# Reading a two-helix minibinder against a phage tail collar domain protein, one change at a time

The target is a phage tail collar domain-containing protein from Alphaproteobacteria, and the sequence used here may be only one domain of it.

Target sequence: MCLNPQTARAQVEPFIAQIATFGFNFCPNGWAPLNGQLIPINQNQALFALLGTYYGGNGTTNFALPTAKPIFSATGFPLTQCIALFGVFPSRN

The site combines a short helix, with Gln45, Ala46, Phe48, Ala49 and Leu50, and the loops around it, which supply Ile41, Asn42, Gln43, Gly52, Gly59, Thr60, Phe89, Pro90 and Arg92. It is largely greasy, but polar side chains and exposed backbone sit along its edges.

The binder is a 67-residue minibinder that meets this site with two helices.

Starting binder: SDDDEYNKRDYRQTKEAIDYLKERLKAMGGKEDDDDDDDDSDEVKKTKKYIKTLKKVLKELEEKLAS

This is the structural model for those sequences.
């Protein structure tokens, strides 16, 4: 509902916590930049289950995202690294 | 309302997250209880804590959806 009303689009859903690099200077809707920021558990429950407090946070109300090292194109333009907040819950095994 | 739809999504995600952590805990040989076991590895102890945190979130969501 809150992402996109079309259900049969060709877009592949990301895995939750998937890290991707984008050629534009922002993270698209449903993704967040990897700036080590604290985010709330009560809105990111699946991401919390996958990341825990490995990158920081109190583990009660918030947890931290990773901090990504900058990546630059061959011409020196910075690329944007983001983490998916929503998507398919990745399976283990 | 829009709030109800967000709360329902969060409820589903919280249940899935709890189920994931329960399976991870079992795979590590841990028990889903509140016992503080000195023999538990750090990862088992953390997983138990994360489950407790998410169960609190789940209970809060259940209360919001019941109103």
């Amino acid at each position: 509902m809150c992402l996109n009303p079309q259900t049969a689009r060709a877009q592949v859903e990301p895995f939750i916590a998937q890290i991707a690099t984008f050629g534009f200077n922002f993270c698209p809707n449903g993704w967040a930049p990897l700036n080590g920021q604290l985010i709330p558990i009560n809105q990111n429950q699946a991401l919390f289950a996958l990341l825990g407090t490995y990158y920081g946070g109190n583990g009660t109300t918030n947890f931290a995202l990773p901090t990504a090292k900058p990546i630059f194109s061959a011409t020196g333009f910075p690329l944007t690294q983001c983490i998916a907040l929503f998507g398919v819950f990745p399976s283990r095994n | 309302s829009d709030d109800d739809e967000y709360n329902k999504r969060d409820y589903r995600q919280t249940k899935e997250a709890i189920d994931y952590l329960k399976e991870r805990l079992k795979a590590m040989g841990g028990k889903e209880d509140d016992d503080d076991d000195d023999d538990d590895s750090d990862e088992v102890k953390k997983t138990k804590k994360y489950i407790k945190t998410l169960k609190k979130v789940l209970k809060e969501l259940e209360e919001k959806l019941a109103s």

In the starting model, binder helix 1 places Tyr20 and Leu21 near target Ala49, and Thr14 against target Gln45. Helix 2 places Tyr50, Thr53 and Leu54 around target Phe48.

Each candidate below is compared with the reference, meaning the best design so far, and replaces it only if it is predicted to be better. The structures and the direction of every binding change are computed, and no measurement has confirmed them.

## Q13I with T53V

Two changes arrive together. On helix 1, Gln13 only grazes target Gln45, Ala46 and Phe86. On helix 2, Thr53 packs against target Ile41, Phe48 and Thr60, and hydrogen-bonds to the backbone of Gly59. Does this pair weaken or strengthen the association of the binder with the target?

It is predicted to strengthen it, so the candidate becomes the reference. Ile13 now packs against target Ala46, while Val53 keeps all three packing partners and gives up the hydrogen bond. A likely reason is that greasy side chains suit these greasy neighbors, though the pair cannot be split into separate credits.

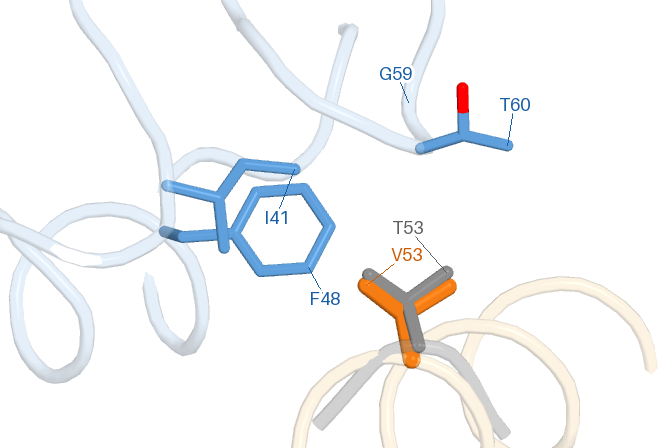
T53V on the binder, with the old side chain in gray, the new one in orange and target residues Ile41, Phe48, Gly59 and Thr60 in blue. Here and below, any dashes link polar atoms that lie close in one sampled model; the description keeps to bonds found in a majority of the models.

## D10E with V53N

Asp10, on helix 1, lightly touches target Gln45. Val53 is the residue just seen, packed against target Ile41, Phe48 and Thr60. One change lengthens an acid, and the other swaps a greasy side chain for a polar amide. Does the pair undermine what the reference already does well?

Yes, and the predicted loss is large. The model no longer settles on a dependable placement, so there are no new contacts to read. The polar amide at 53 may sit poorly among greasy neighbors, but D10E came along too, and the blame stays shared.

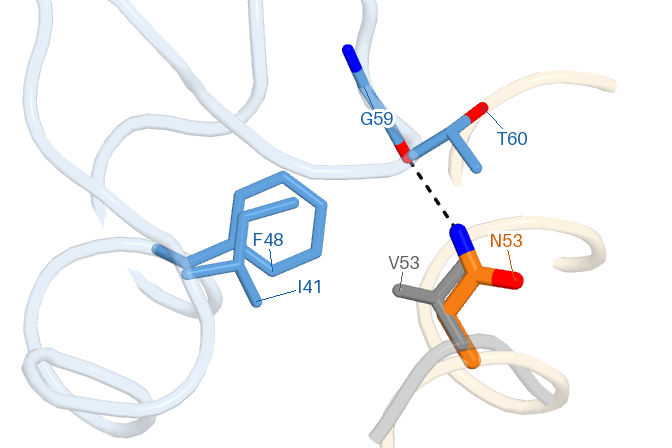
V53N on the binder, beside target residues Ile41, Phe48, Gly59 and Thr60.

## A17L

Ala17 sits mid-helix 1 and packs against target Phe89. Leucine is also greasy, but bulkier. Is A17L tolerated without loss of affinity?

No, affinity is predicted to drop sharply, and the binder's position becomes uncertain. This change stands alone, so the result belongs to it. Since both residues are greasy, the added size is the likelier problem.

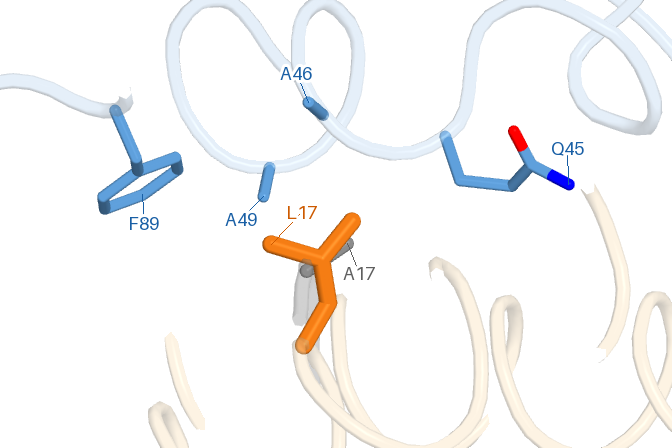
A17L on the binder, beside target residues Gln45, Ala46, Ala49 and Phe89.

## L21Y

Leu21, further along helix 1, packs against target Ala49. Tyrosine would bring a larger, aromatic side chain with a hydroxyl group. Does the L21Y variant weaken or strengthen the association with the target?

It is predicted to weaken it greatly. Again the change is alone, and again the model offers no trustworthy contacts for the new residue. Tyrosine's extra bulk may not fit where leucine did.

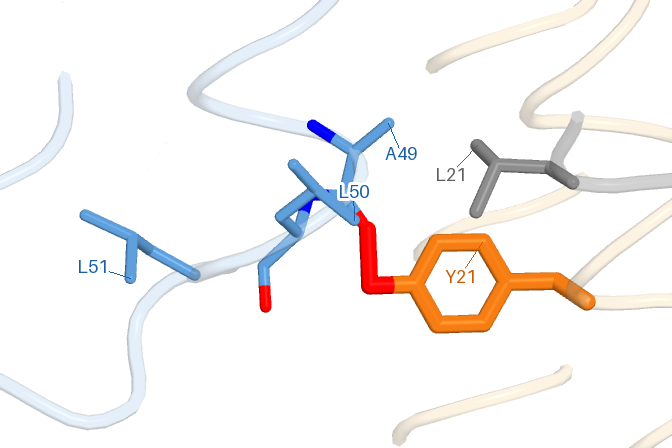
L21Y on the binder, beside target residues Ala49, Leu50 and Leu51.

## Y50K

Tyr50, near the start of helix 2's contact surface, packs against target Phe48 and Gly52 and hydrogen-bonds to target Thr53, both to its side chain and to its backbone. Lysine would trade the aromatic ring for a flexible, charged chain. Does Y50K undermine what the reference already does well?

No, it is predicted to build on it, and it becomes the reference. Lys50 packs against target Phe48 and Ala49 and hydrogen-bonds to the backbone of Ala49. Elsewhere, binder Tyr20 gains a hydrogen bond to the backbone of target Pro90 and lets go of Ala49. Lysine probably works because its long chain can pack while its charged end finds a polar partner.

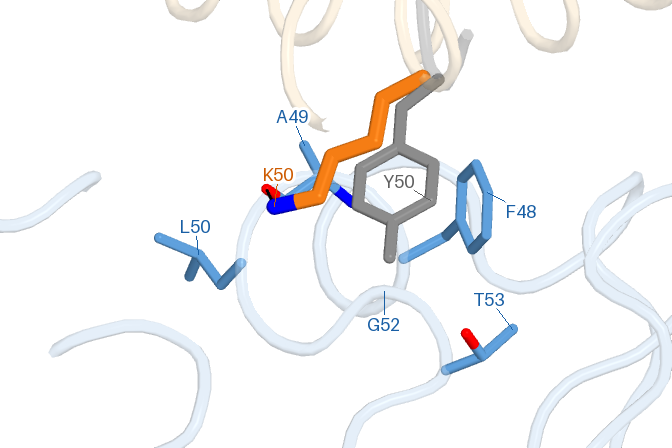
Y50K on the binder, beside target residues Phe48, Ala49, Leu50, Gly52 and Thr53.

## D10E with E43A

Asp10 now lies lightly against target Asn42 and Gln45. Glu43, at the helix 2 end of the binder, brushes target Arg92. Are the longer acid and the trimmed side chain tolerated without loss of affinity?

Yes, tolerated, with predicted affinity about unchanged, so the reference stays. Glu10 picks up a hydrogen bond to target Gln45, while Ala43 has no lasting contact. One polar contact gained and one weak, oppositely charged contact lost may roughly cancel, though the pair does not prove it.

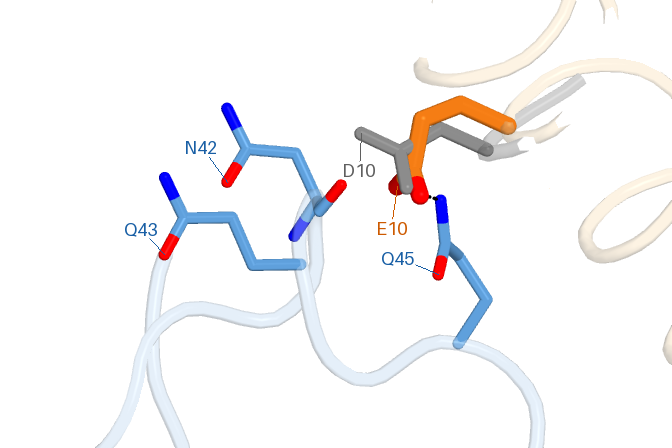
D10E on the binder, beside target residues Asn42, Gln43 and Gln45.

## E43L with L54N

Glu43 still brushes target Arg92. Leu54, on helix 2, packs against target Gln45 and Phe48. One change makes a charged position greasy, and the other makes a greasy position polar. Does the pair weaken or strengthen the association with the target?

It is predicted to weaken it severely, with no reliable pose left to inspect. Losing a greasy side chain beside target Phe48 is a plausible cause, but E43L is not cleared by this result.

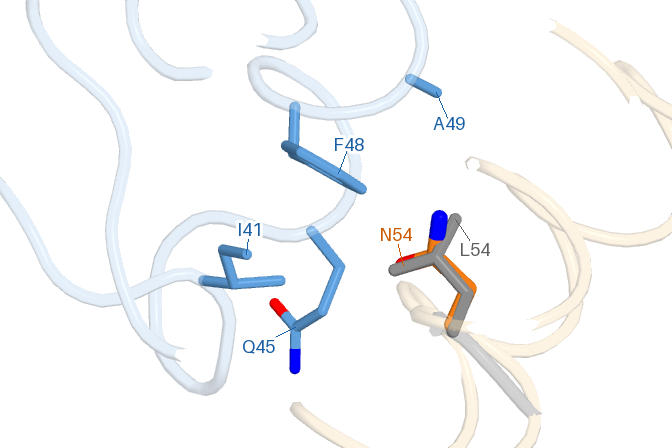
L54N on the binder, laid onto the earlier design's pose, beside target residues Ile41, Gln45, Phe48 and Ala49.

## Y20R with L61V

Tyr20 packs against target Leu50 and Phe89 and hydrogen-bonds to the backbone of Pro90. Leu61, late in helix 2, makes slight contact with target Gln45. Does swapping in arginine and valine undermine what the reference already does well?

Yes, it is predicted to undermine it badly, and the modelled placement becomes unreliable. Arginine puts a charge where an aromatic ring met greasy residues, which may be costly. L61V is the milder swap, but nothing here tests it separately.

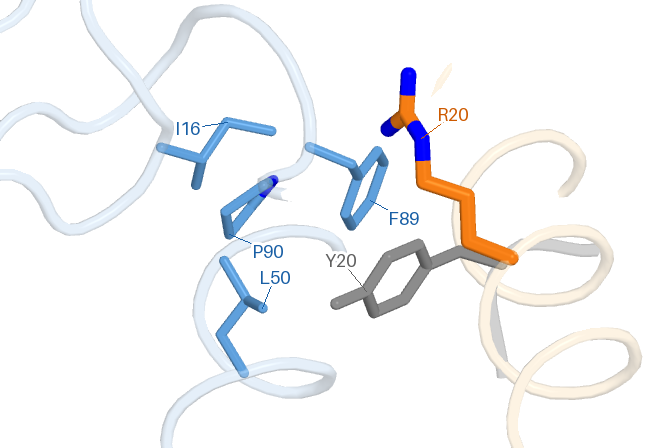
Y20R on the binder, laid onto the earlier design's pose, beside target residues Ile16, Leu50, Phe89 and Pro90.

## E16A with A17R

Glu16 grazes target Phe89. Its neighbor Ala17 has light contact with target Gln45, Ala46, Ala49 and Phe89. Is it tolerable to shorten the first and greatly enlarge the second?

No, a large loss of affinity is predicted, and the complex has no well-defined pose. Arginine is both big and charged, a poor match for a position surrounded mostly by small or greasy residues. The reading agrees with A17L, though E16A shares this candidate.

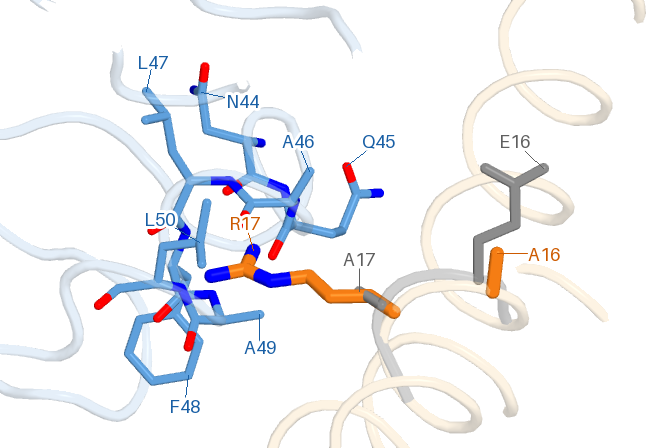
A17R and E16A on the binder, laid onto the earlier design's pose, beside target residues Asn44 through Leu50.

## D10Q with M28L

Asp10 returns, still only lightly touching target Asn42 and Gln45. Met28, near the end of helix 1, has no steady contact with the target. Does replacing them with glutamine and leucine weaken or strengthen the association?

It is predicted to strengthen it, and this candidate becomes the reference. Gln10 hydrogen-bonds to target Gln45 and to the backbone of Asn42. A neutral amide may suit these polar partners better than an acid does. Leu28 still touches nothing steadily, yet its share in the gain remains unknown.

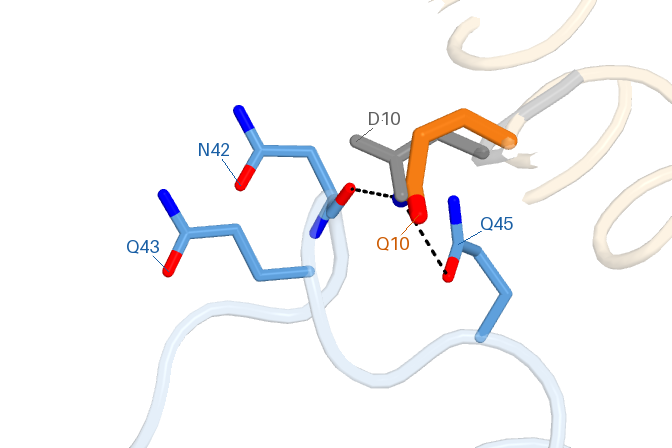
D10Q on the binder, beside target residues Asn42, Gln43 and Gln45.

## K50Y with E63K

Lys50 packs against target Phe48 and Ala49 and hydrogen-bonds to the backbone of Ala49. Glu63, near the end of helix 2, has no steady target contact. The candidate puts tyrosine back at 50 and reverses the charge at 63. Does this undermine what the reference does well?

Yes, a plain loss is predicted. Tyr50 recovers its packing on target Phe48 and Gly52 and its hydrogen bonds to Thr53. Ala17 also gains packing on Phe89, and Tyr20 on Ala49, while Ile13 loses its packing on Gln45. More contacts, then, do not mean a better prediction. The lost lysine bond to Ala49 may matter, and Y50K alone pointed the same way, but E63K keeps the case open.

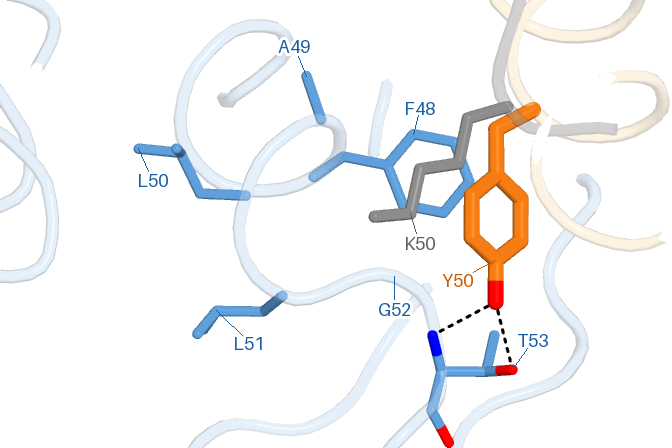
K50Y on the binder, beside target residues Phe48, Ala49, Leu50, Leu51, Gly52 and Thr53.

## Q10R with L54M

Gln10 holds target Gln45 and the backbone of Asn42 by hydrogen bonds. Leu54 packs against target Gln45 and Phe48. Are arginine and methionine tolerated here without loss of affinity?

No, the predicted loss is large. Arg10 keeps only the bond to the Asn42 backbone, and Met54 keeps only Gln45. Binder Arg9 gains a salt bridge with target Glu13, and Ile13 shifts from Gln45 to Ile16 and Ala46, but Arg24 loses its packing on Arg92 and Lys50 its packing on Ala49. Fewer anchors at both changed positions may explain the drop, without saying which matters more.

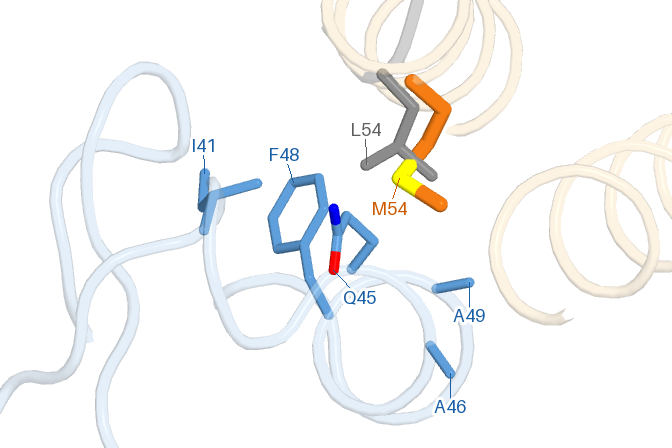
L54M on the binder, beside target residues Ile41, Gln45, Ala46, Phe48 and Ala49.

## E16M with K31V

Glu16 grazes target Phe89, and Lys31, in the loop between the helices, has no steady contact. Both charged residues become greasy. Does the pair weaken or strengthen the association with the target?

It is predicted to do neither, and the reference stays. Met16 now packs properly against target Phe89, while Val31 still makes no steady contact. The contacts do not explain why the added packing brings no gain.

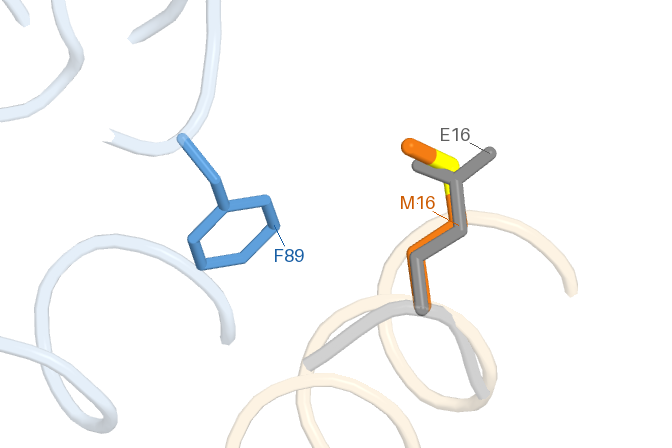
E16M on the binder, beside target residue Phe89.

## A17N with L21I

Ala17 now packs against target Gln45, and Leu21 packs against target Ala49. One change adds a polar amide, and the other only reshapes a greasy side chain. Does the pair undermine what the reference already does well?

Yes, heavily, by prediction, and the pose cannot be trusted. Asparagine is larger and more polar than alanine, which may hurt at 17. Still, L21I might contribute, since shape alone can matter in a tight contact.

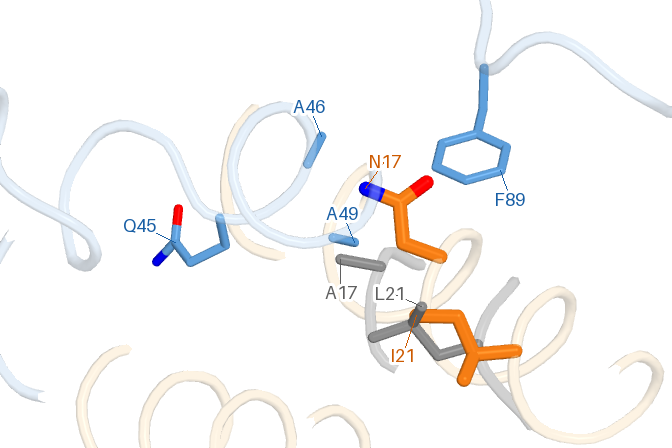
A17N and L21I on the binder, beside target residues Gln45, Ala46, Ala49 and Phe89.

## Y6A with A17S

Tyr6, early in helix 1, lightly touches target Gln43. Ala17 packs against target Gln45. The first change removes an aromatic ring, and the second adds just a small hydroxyl group. Is the pair tolerated without loss of affinity?

No, a large loss is predicted, and no dependable arrangement emerges. Either the missing ring or the added polarity could be responsible, and the contacts cannot separate them.

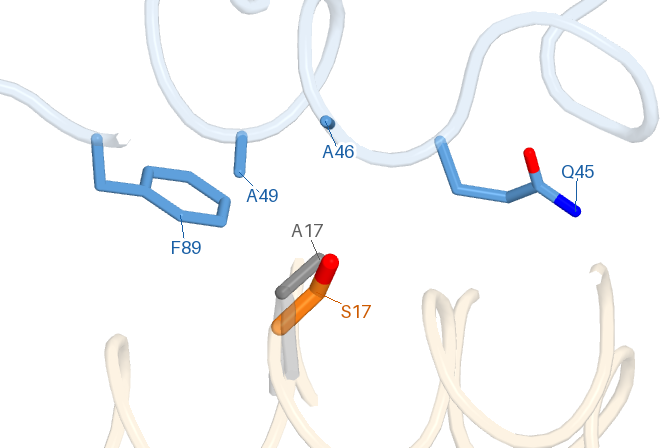
A17S on the binder, laid onto the earlier design's pose, beside target residues Gln45, Ala46, Ala49 and Phe89.

## K50A

Lys50 packs against target Phe48 and Ala49 and hydrogen-bonds to the backbone of Ala49. Alanine would cut the side chain back to a stub. Does K50A, on its own, weaken or strengthen the association with the target?

It is predicted to weaken it greatly. Ala50 still packs against Phe48, but its other contacts vanish. Binder Lys49 gains a hydrogen bond to the backbone of target Asn58, Ala17 gains Phe89 and Tyr20 gains Ala49, while Ile13 loses Gln45 and Arg24 loses Arg92. The simplest inference is that lysine's reach and its polar end both count.

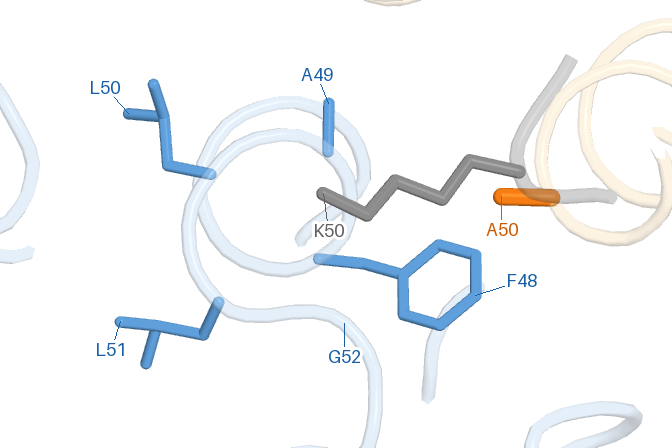
K50A on the binder, beside target residues Phe48, Ala49, Leu50, Leu51 and Gly52.

## The design that remains

The overall best is the reference set by D10Q with M28L. It also carries Q13I, T53V and Y50K, and it is predicted to bind far better than the starting design.

Final binder: SDDDEYNKRQYRITKEAIDYLKERLKALGGKEDDDDDDDDSDEVKKTKKKIKVLKKVLKELEEKLAS

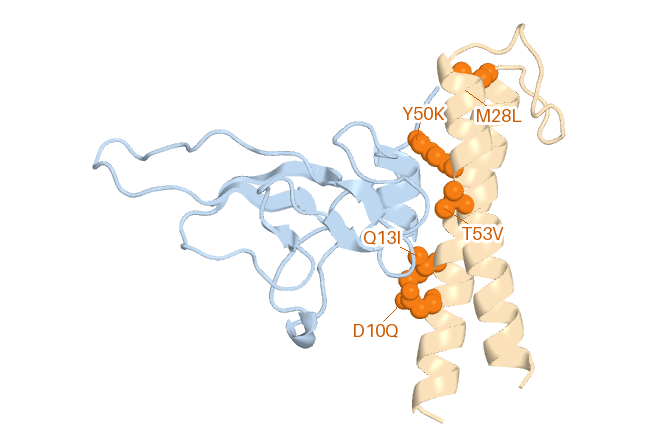
The whole final complex, with the target in pale blue, the binder in pale orange and the side chains that differ from the start as orange spheres.

## What this target wants from a binder

On helix 2, the predictions favor a greasy face against target Phe48: valine at 53, also near Ile41 and Thr60, and leucine at 54. Polar replacements at either position came with large predicted losses, as did methionine at 54, though always beside a second change. At 50, they favor lysine, which can pack on Phe48 and reach the backbone of Ala49. Its advantage over tyrosine and alanine rests on single changes.

On helix 1, they favor alanine at 17. Leucine alone fails there by prediction, and arginine, asparagine and serine fail in company. Leucine at 21 looks preferable to tyrosine, with isoleucine less certain. Tyrosine at 20 suits target Leu50 and Phe89, while arginine there is a doubtful choice. At 10, a neutral glutamine that can bond with Gln45 and the Asn42 backbone looks better than an acid or arginine, with partner changes clouding each comparison. Isoleucine at 13 belongs to a favored pair, but its own share is unknown.

What to avoid, then, is bulk at 17 and 21, polarity at 53 and 54, and a short side chain at 50. Nor should contacts simply be counted: extra packing at 16 brought no predicted gain, and tyrosine at 50 regained its old partners yet still came out behind.